Swapping side chains on a minibinder for RecR

The target is the Toprim domain of recombination protein RecR from Dichelobacter nodosus.

Target sequence: QQICVVETPADVIAIEQATDYRGLFFVLMGHIAPLDGMGPEALGMDILDDRLANEAISELVLATNATLEGETTAYFLAELAAKHGIQATRLAYGVP

Starting binder: MSEKEELREELEEQANALEDLFERILEWLAKRDDEEEFEKRAEKFREFFEGRKEALKERMEELQ

Backbone model:
């Protein structure tokens, strides 16, 4: 089972239109943002961490934006996946 | 000019904010990971944030 992590609900629609991904989504409603004090606890990372520990997830697809904040968030998510022995794949997609 | 000084100050604030964020991430990791995983993850995040600070330093040098 796969979980695709995105920053916003609009990103879900964009991924569904641009790819043939058919797994689950986790919507952060944001990104890790140093100046805004947005750390992992504000983005529901406790919930995601628990899901990765308790559900049969084989892959975490990282679809945060290609920005400094989105890449920082993707790095955090990749380390979270590695903690659970879950493969992390950075999704490359074009901006519409 | 004051526009370049404002951007430089913003980049310095970003560098300081990255350090604060790193500390918050360490705190989160300590709650979620045992000691061995914590040390492993903490080192990876330290390297990542040092790289981000170097990128900001490079941008500030380009504003001269």
């Amino acid at each position: 089972q796969q979980i695709c992590v995105v920053e916003t609900p609009a990103d879900v629609i964009a991924i569904e239109q641009a790819t043939d991904y058919r797994g689950l989504f986790f919507v952060l409603m944001g990104h890790i943002a140093p100046l805004d004090g947005m750390g992992p606890e504000a983005l529901g990372m406790d919930i995601l961490d628990d899901r990765l520990a308790n559900e049969a997830i084989s892959e975490l697809v990282l679809a945060t934006n290609a920005t400094l904040e989105g890449e920082t968030t993707a790095y955090f998510l990749a380390e979270l996946a590695a903690k659970h022995g879950i493969q992390a794949t950075r999704l490359a997609y074009g901006v519409p | 000019m004051s526009e370049k000084e404002e951007l430089r100050e913003e980049l310095e604030e970003q560098a300081n904010a990255l350090e604060d964020l790193f500390e918050r991430i360490l705190e989160w990791l300590a709650k979620r990971d045992d000691e061995e995983e914590f040390e492993k993850r903490a080192e990876k995040f330290r390297e990542f944030f040092e790289g981000r600070k170097e990128a900001l330093k490079e941008r500030m040098e380009e504003l001269q």

However plausible they look, the structures and binding effects described here are computed, not measured.

The first step is L18M, in the binder's first helix. The binder bearing this swap is predicted to engage the target about as tightly as the template, meaning the best design so far, here the starting one. Leu18 only grazes the target's Pro34, while methionine rests against its Leu68. The new contact brings no clear benefit, so leucine stays.

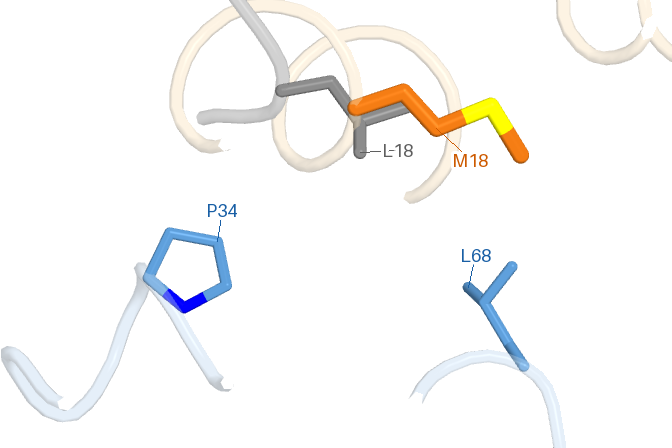
L18M near the target's Pro34 and Leu68, with the old side chain gray, the new one orange and target residues blue. Only one of the repeated predictions is pictured each time, with dashes for its possible hydrogen bonds; a bond that most other predictions lack is treated as absent in the text.

Next comes L21K+R41K+F45Y versus the template: a large predicted advantage to the template. There, Leu21 lies against the target's Ile32 and Pro34, Arg41 forms a salt bridge with its Glu79, and Phe45 sits on its Tyr75, Phe76 and Glu79. The variant cannot be placed reliably. A charged lysine in nonpolar surroundings could be costly, but any of the swaps may contribute.

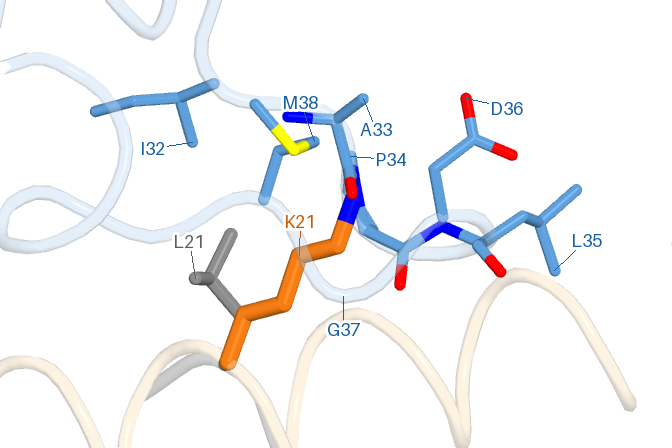
L21K overlaid on the template's pose, beside the target stretch from Ile32 to Met38.

For binding to the target, R52F is predicted to be harmful. Arg52, in the binder's second helix, skims the target's Leu68, Glu71 and Thr72. Phenylalanine settles on Leu68, but elsewhere the binder's Arg41 loses its salt bridge and its Asp33 stops packing against the target's Lys83. Those losses may outweigh the local gain.

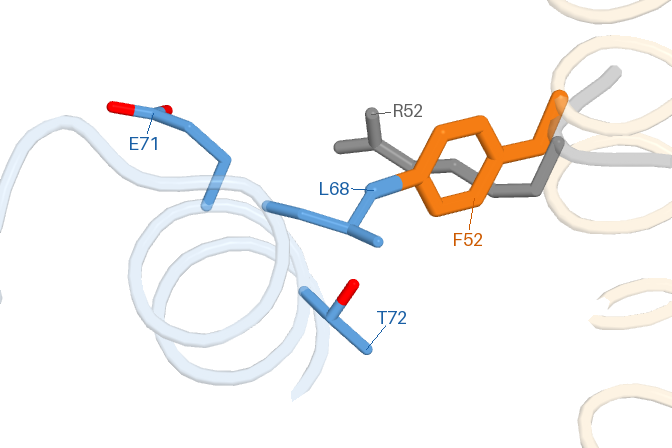
R52F with the target's Leu68, Glu71 and Thr72.

With W28Y, modelled binding suffers. Trp28, in the binder's first helix, spreads across the target's Pro40, Glu41, Met45, Asp46, Asp49, Phe76 and Leu80, and hydrogen-bonds to Asp46. Tyrosine keeps only Pro40, Glu41 and Phe76, and loses the hydrogen bond. Its smaller ring apparently cannot cover the surface that tryptophan does.

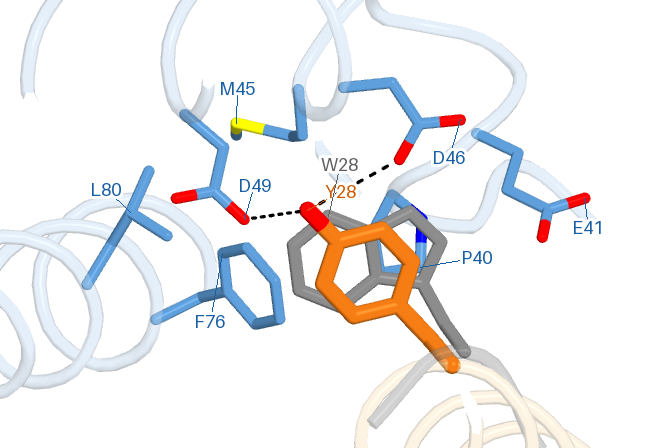
W28Y among target residues including Pro40, Met45, Asp46 and Phe76.

As a variant of the template, R24P+D33N+F45D is expected to be a much weaker binder, and it has no dependable pose. In the template, Arg24 hydrogen-bonds to the backbone of the target's Gly37, and Asp33, in the binder's loop, pairs with the target's Lys83. Proline tends to break helices, asparagine removes the loop residue's charge, and aspartate puts an acid near the target's Glu79. Each could hurt.

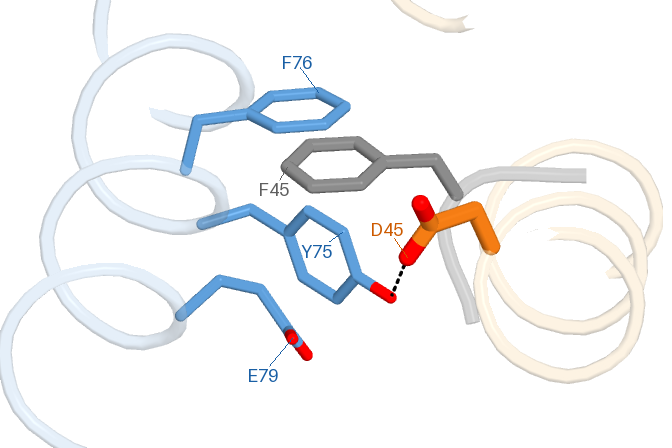
F45D with the target's Tyr75, Phe76 and Glu79.

Adding E13Q+D33P+F45I to the binder is predicted to make binding far weaker. The template's Glu13 hardly reaches the target's Leu35, so suspicion falls more on losing the charge of binder Asp33 or the ring of binder Phe45. With the swaps combined and no trustworthy placement, that remains a guess.

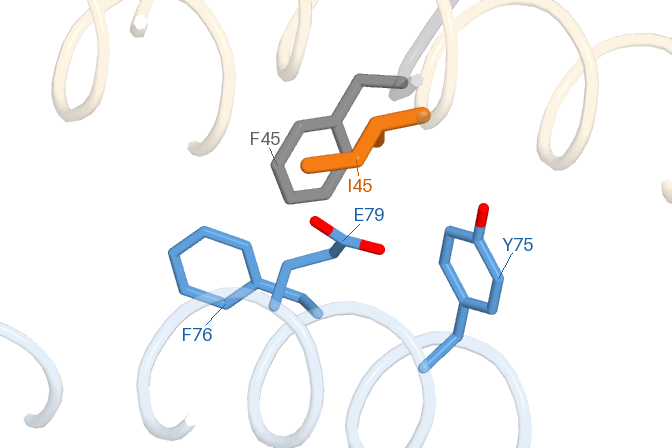
F45I beside the target's Tyr75, Phe76 and Glu79.

The binder bearing R32K is computed to engage the target less tightly than the template does. Arg32, at the end of the binder's first helix, forms salt bridges with the target's Asp49 and Asp50, despite lying near its positive Lys83. Lysine pairs with the target's Asp46 instead, and binder Asp33 loses its packing on Lys83. A positive charge alone seems insufficient here.

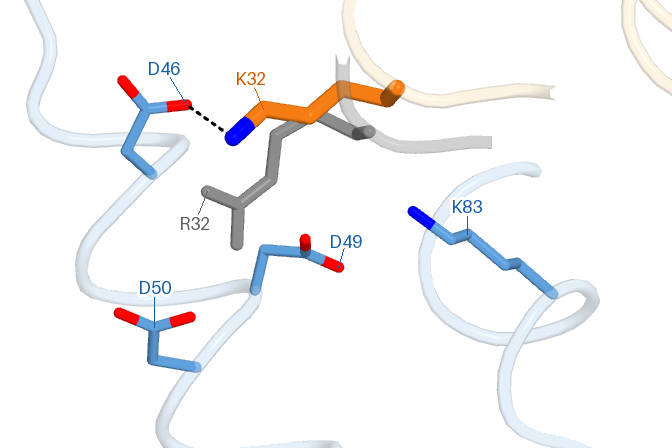
R32K with the target's Asp46, Asp49, Asp50 and Lys83.

In R32N versus the template, the predicted advantage goes heavily to the template. Asparagine is short and neutral and cannot reproduce arginine's salt bridges. That may be part of the cost, though the variant's position is too uncertain to show what it does instead.

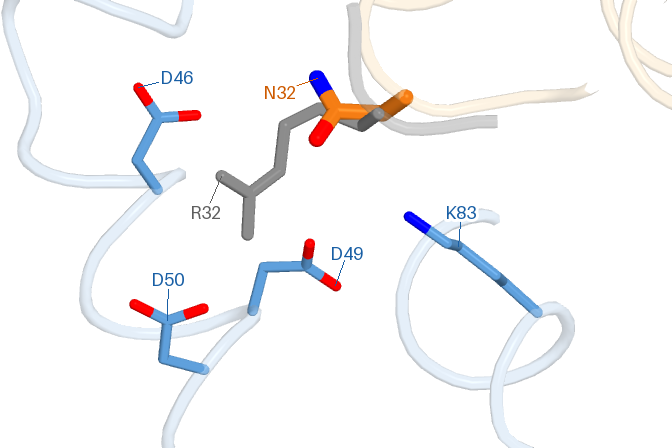
R32N beside the target's Asp46, Asp49, Asp50 and Lys83.

For modelled binding, F48V is very harmful. Phe48, in the binder's second helix, leans on the target's Thr72 and Tyr75, and with valine no convincing complex emerges. Since this is a lone swap, the position clearly matters to the prediction. A small branched side chain probably cannot span the gap, and valine is also less comfortable in a helix.

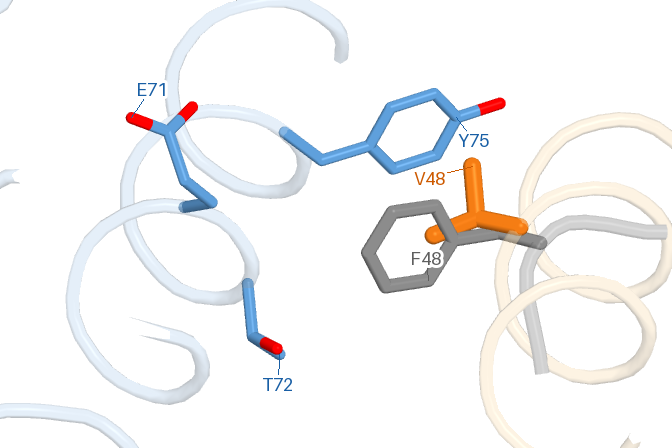
F48V overlaid on the template's pose, with the target's Glu71, Thr72 and Tyr75.

As for R32K+R41E+F45Y, predicted binding suffers badly, and the new contacts cannot be read with confidence. R32K is already unfavorable alone. R41E turns the binder's salt bridge with target Glu79 into a likely repulsion, and F45Y adds a hydroxyl near the target's aromatic rings. Their shares of the damage are unknown.

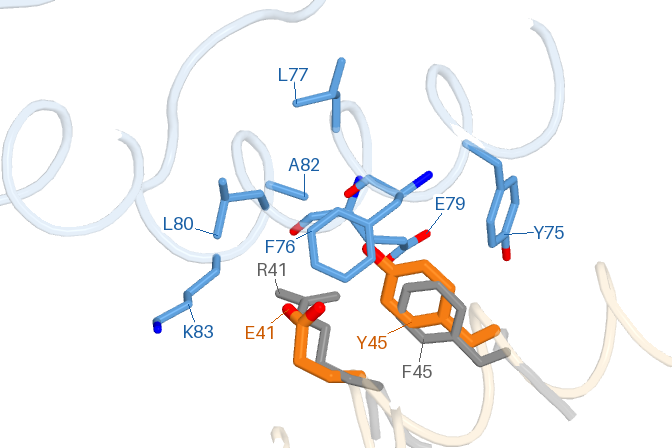
F45Y and R41E overlaid on the template's pose, near target residues including Tyr75, Phe76, Glu79 and Lys83.

As a variant of the template, L18F is predicted to be about equally effective. The ring makes fuller contact with the target's Pro34 than leucine does, yet, as with methionine, extra contact from this position earns nothing clear. The starting design remains the template.

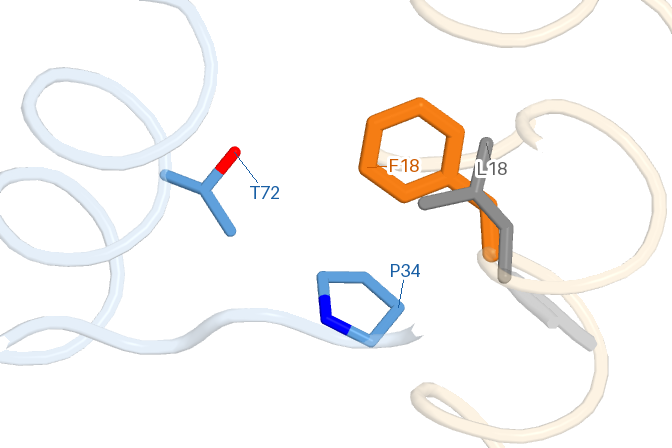
L18F with the target's Pro34 and Thr72.

Adding R24N+D33E+F45D is expected to make binding much weaker, and it leaves no reliable pose. The binder's loop keeps its negative charge this time, but position 24 is shortened and aspartate again replaces Phe45. The result fits a need for that ring without proving it.

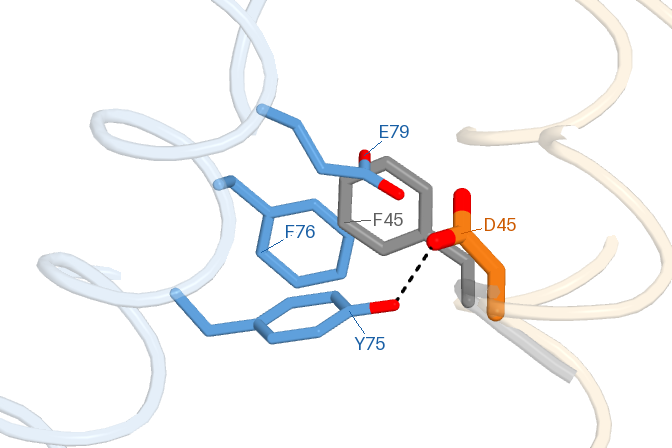
F45D alongside the target's Tyr75, Phe76 and Glu79.

The binder bearing A17T+K44R+F48Y is predicted to engage the target more tightly than the template does. Ala17 touches the target's Pro34 and Leu35, whereas threonine meets its Leu68. Lys44 has a backbone hydrogen bond with the target's Tyr75, whereas arginine forms a salt bridge with its Glu79. Tyr48 keeps the old ring's contacts with target Thr72 and Tyr75.

Elsewhere, the binder's Arg24 and Ile25 gain packing on the target's Pro34 and Ile32, respectively, while its Arg41 loses the bridge to Glu79 and its Asp33 the packing on Lys83. No single swap can take the credit, and all three enter the template.

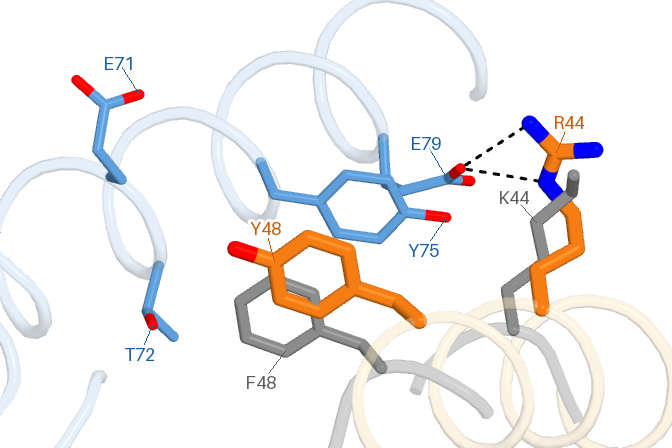
F48Y and K44R with the target's Glu71, Thr72, Tyr75 and Glu79.

The next step sets R24M against this new template, and the predicted advantage goes to the variant. Arg24 now rests on the target's Pro34. Methionine keeps that contact and also lies along the target loop at Gly37, Met38 and Gly39. A flexible, uncharged chain seems to fit this surface better, and the swap is kept.

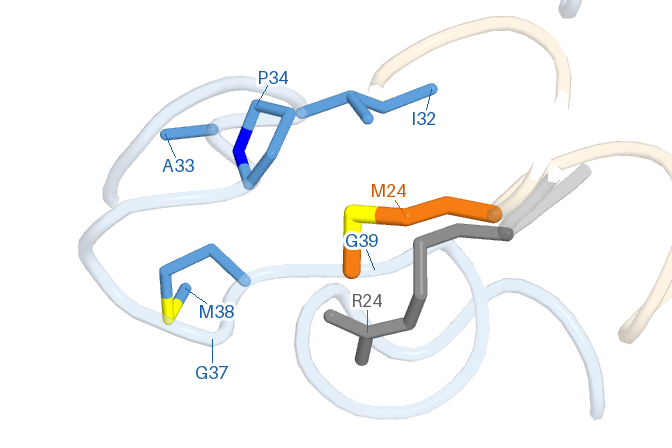
R24M beside target residues including Pro34, Gly37, Met38 and Gly39.

For predicted binding, R32H is roughly inconsequential. Histidine gives up the salt bridges to the target's Asp49 and Asp50 and hydrogen-bonds to its Asp46, while binder Trp28 loses its own bond to Asp46 and its contact with Asp49. The bridges thus appear dispensable, at least in this template. The contacts do not explain why histidine is tolerated when lysine and asparagine fare poorly in the starting design. Arginine stays.

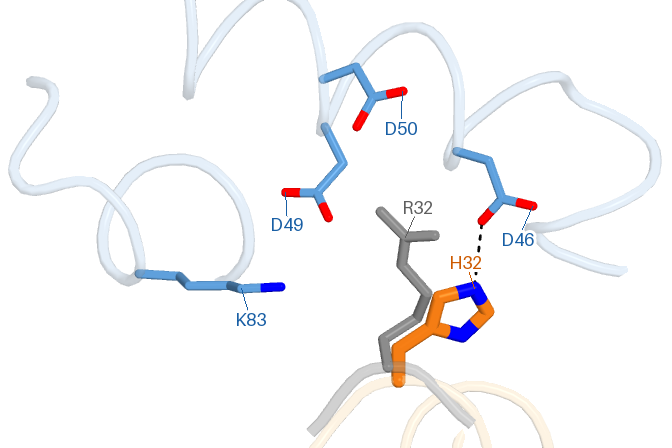
R32H with the target's Asp46, Asp49, Asp50 and Lys83.

With L21A, modelled binding improves greatly. Leu21 presses on the target's Ile32, Pro34 and Thr72, which alanine merely brushes. Meanwhile binder Thr17 gains contact with Pro34, and binder Arg52 hydrogen-bonds to Thr72. Removing bulk may let the surrounding residues seat better, and the swap joins the template.

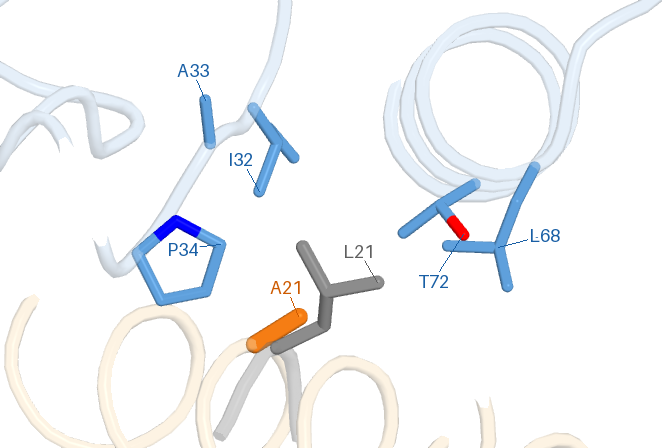
L21A among the target's Ile32, Ala33, Pro34, Leu68 and Thr72.

The best design overall carries A17T+L21A+R24M+K44R+F48Y. It is predicted to bind far better than the starting design, with a confidently modelled interface.

Final binder: MSEKEELREELEEQANTLEDAFEMILEWLAKRDDEEEFEKRAERFREYFEGRKEALKERMEELQ

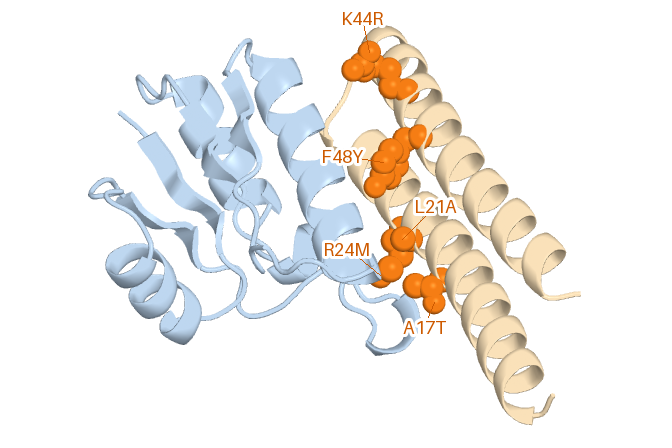
The whole final complex, with the target pale blue, the binder pale orange and side chains that differ from the start as orange spheres.

For this target, the predictions favor large aromatic side chains on the binder: tryptophan at 28 for the broad patch around the target's Met45 and Phe76, and phenylalanine or tyrosine at 48 against its Tyr75. Phenylalanine at 45 probably belongs with them, since every variant lacking it fares badly, though it is never changed alone. Near the target's Pro34, they favor a small alanine at binder position 21 and a flexible, nonpolar methionine at 24. Threonine at 17 and arginine at 44, the latter facing the target's Glu79, are supported only as a package with tyrosine at 48. Facing the target's aspartates, position 32 does well with arginine and tolerates histidine.

The predictions argue against tyrosine at binder position 28, valine at 48, lysine or asparagine at 32, and phenylalanine at 52. They also caution against adding bulk just to add contact, which gains nothing clear at 18, while removing bulk at 21 gives the largest predicted improvement.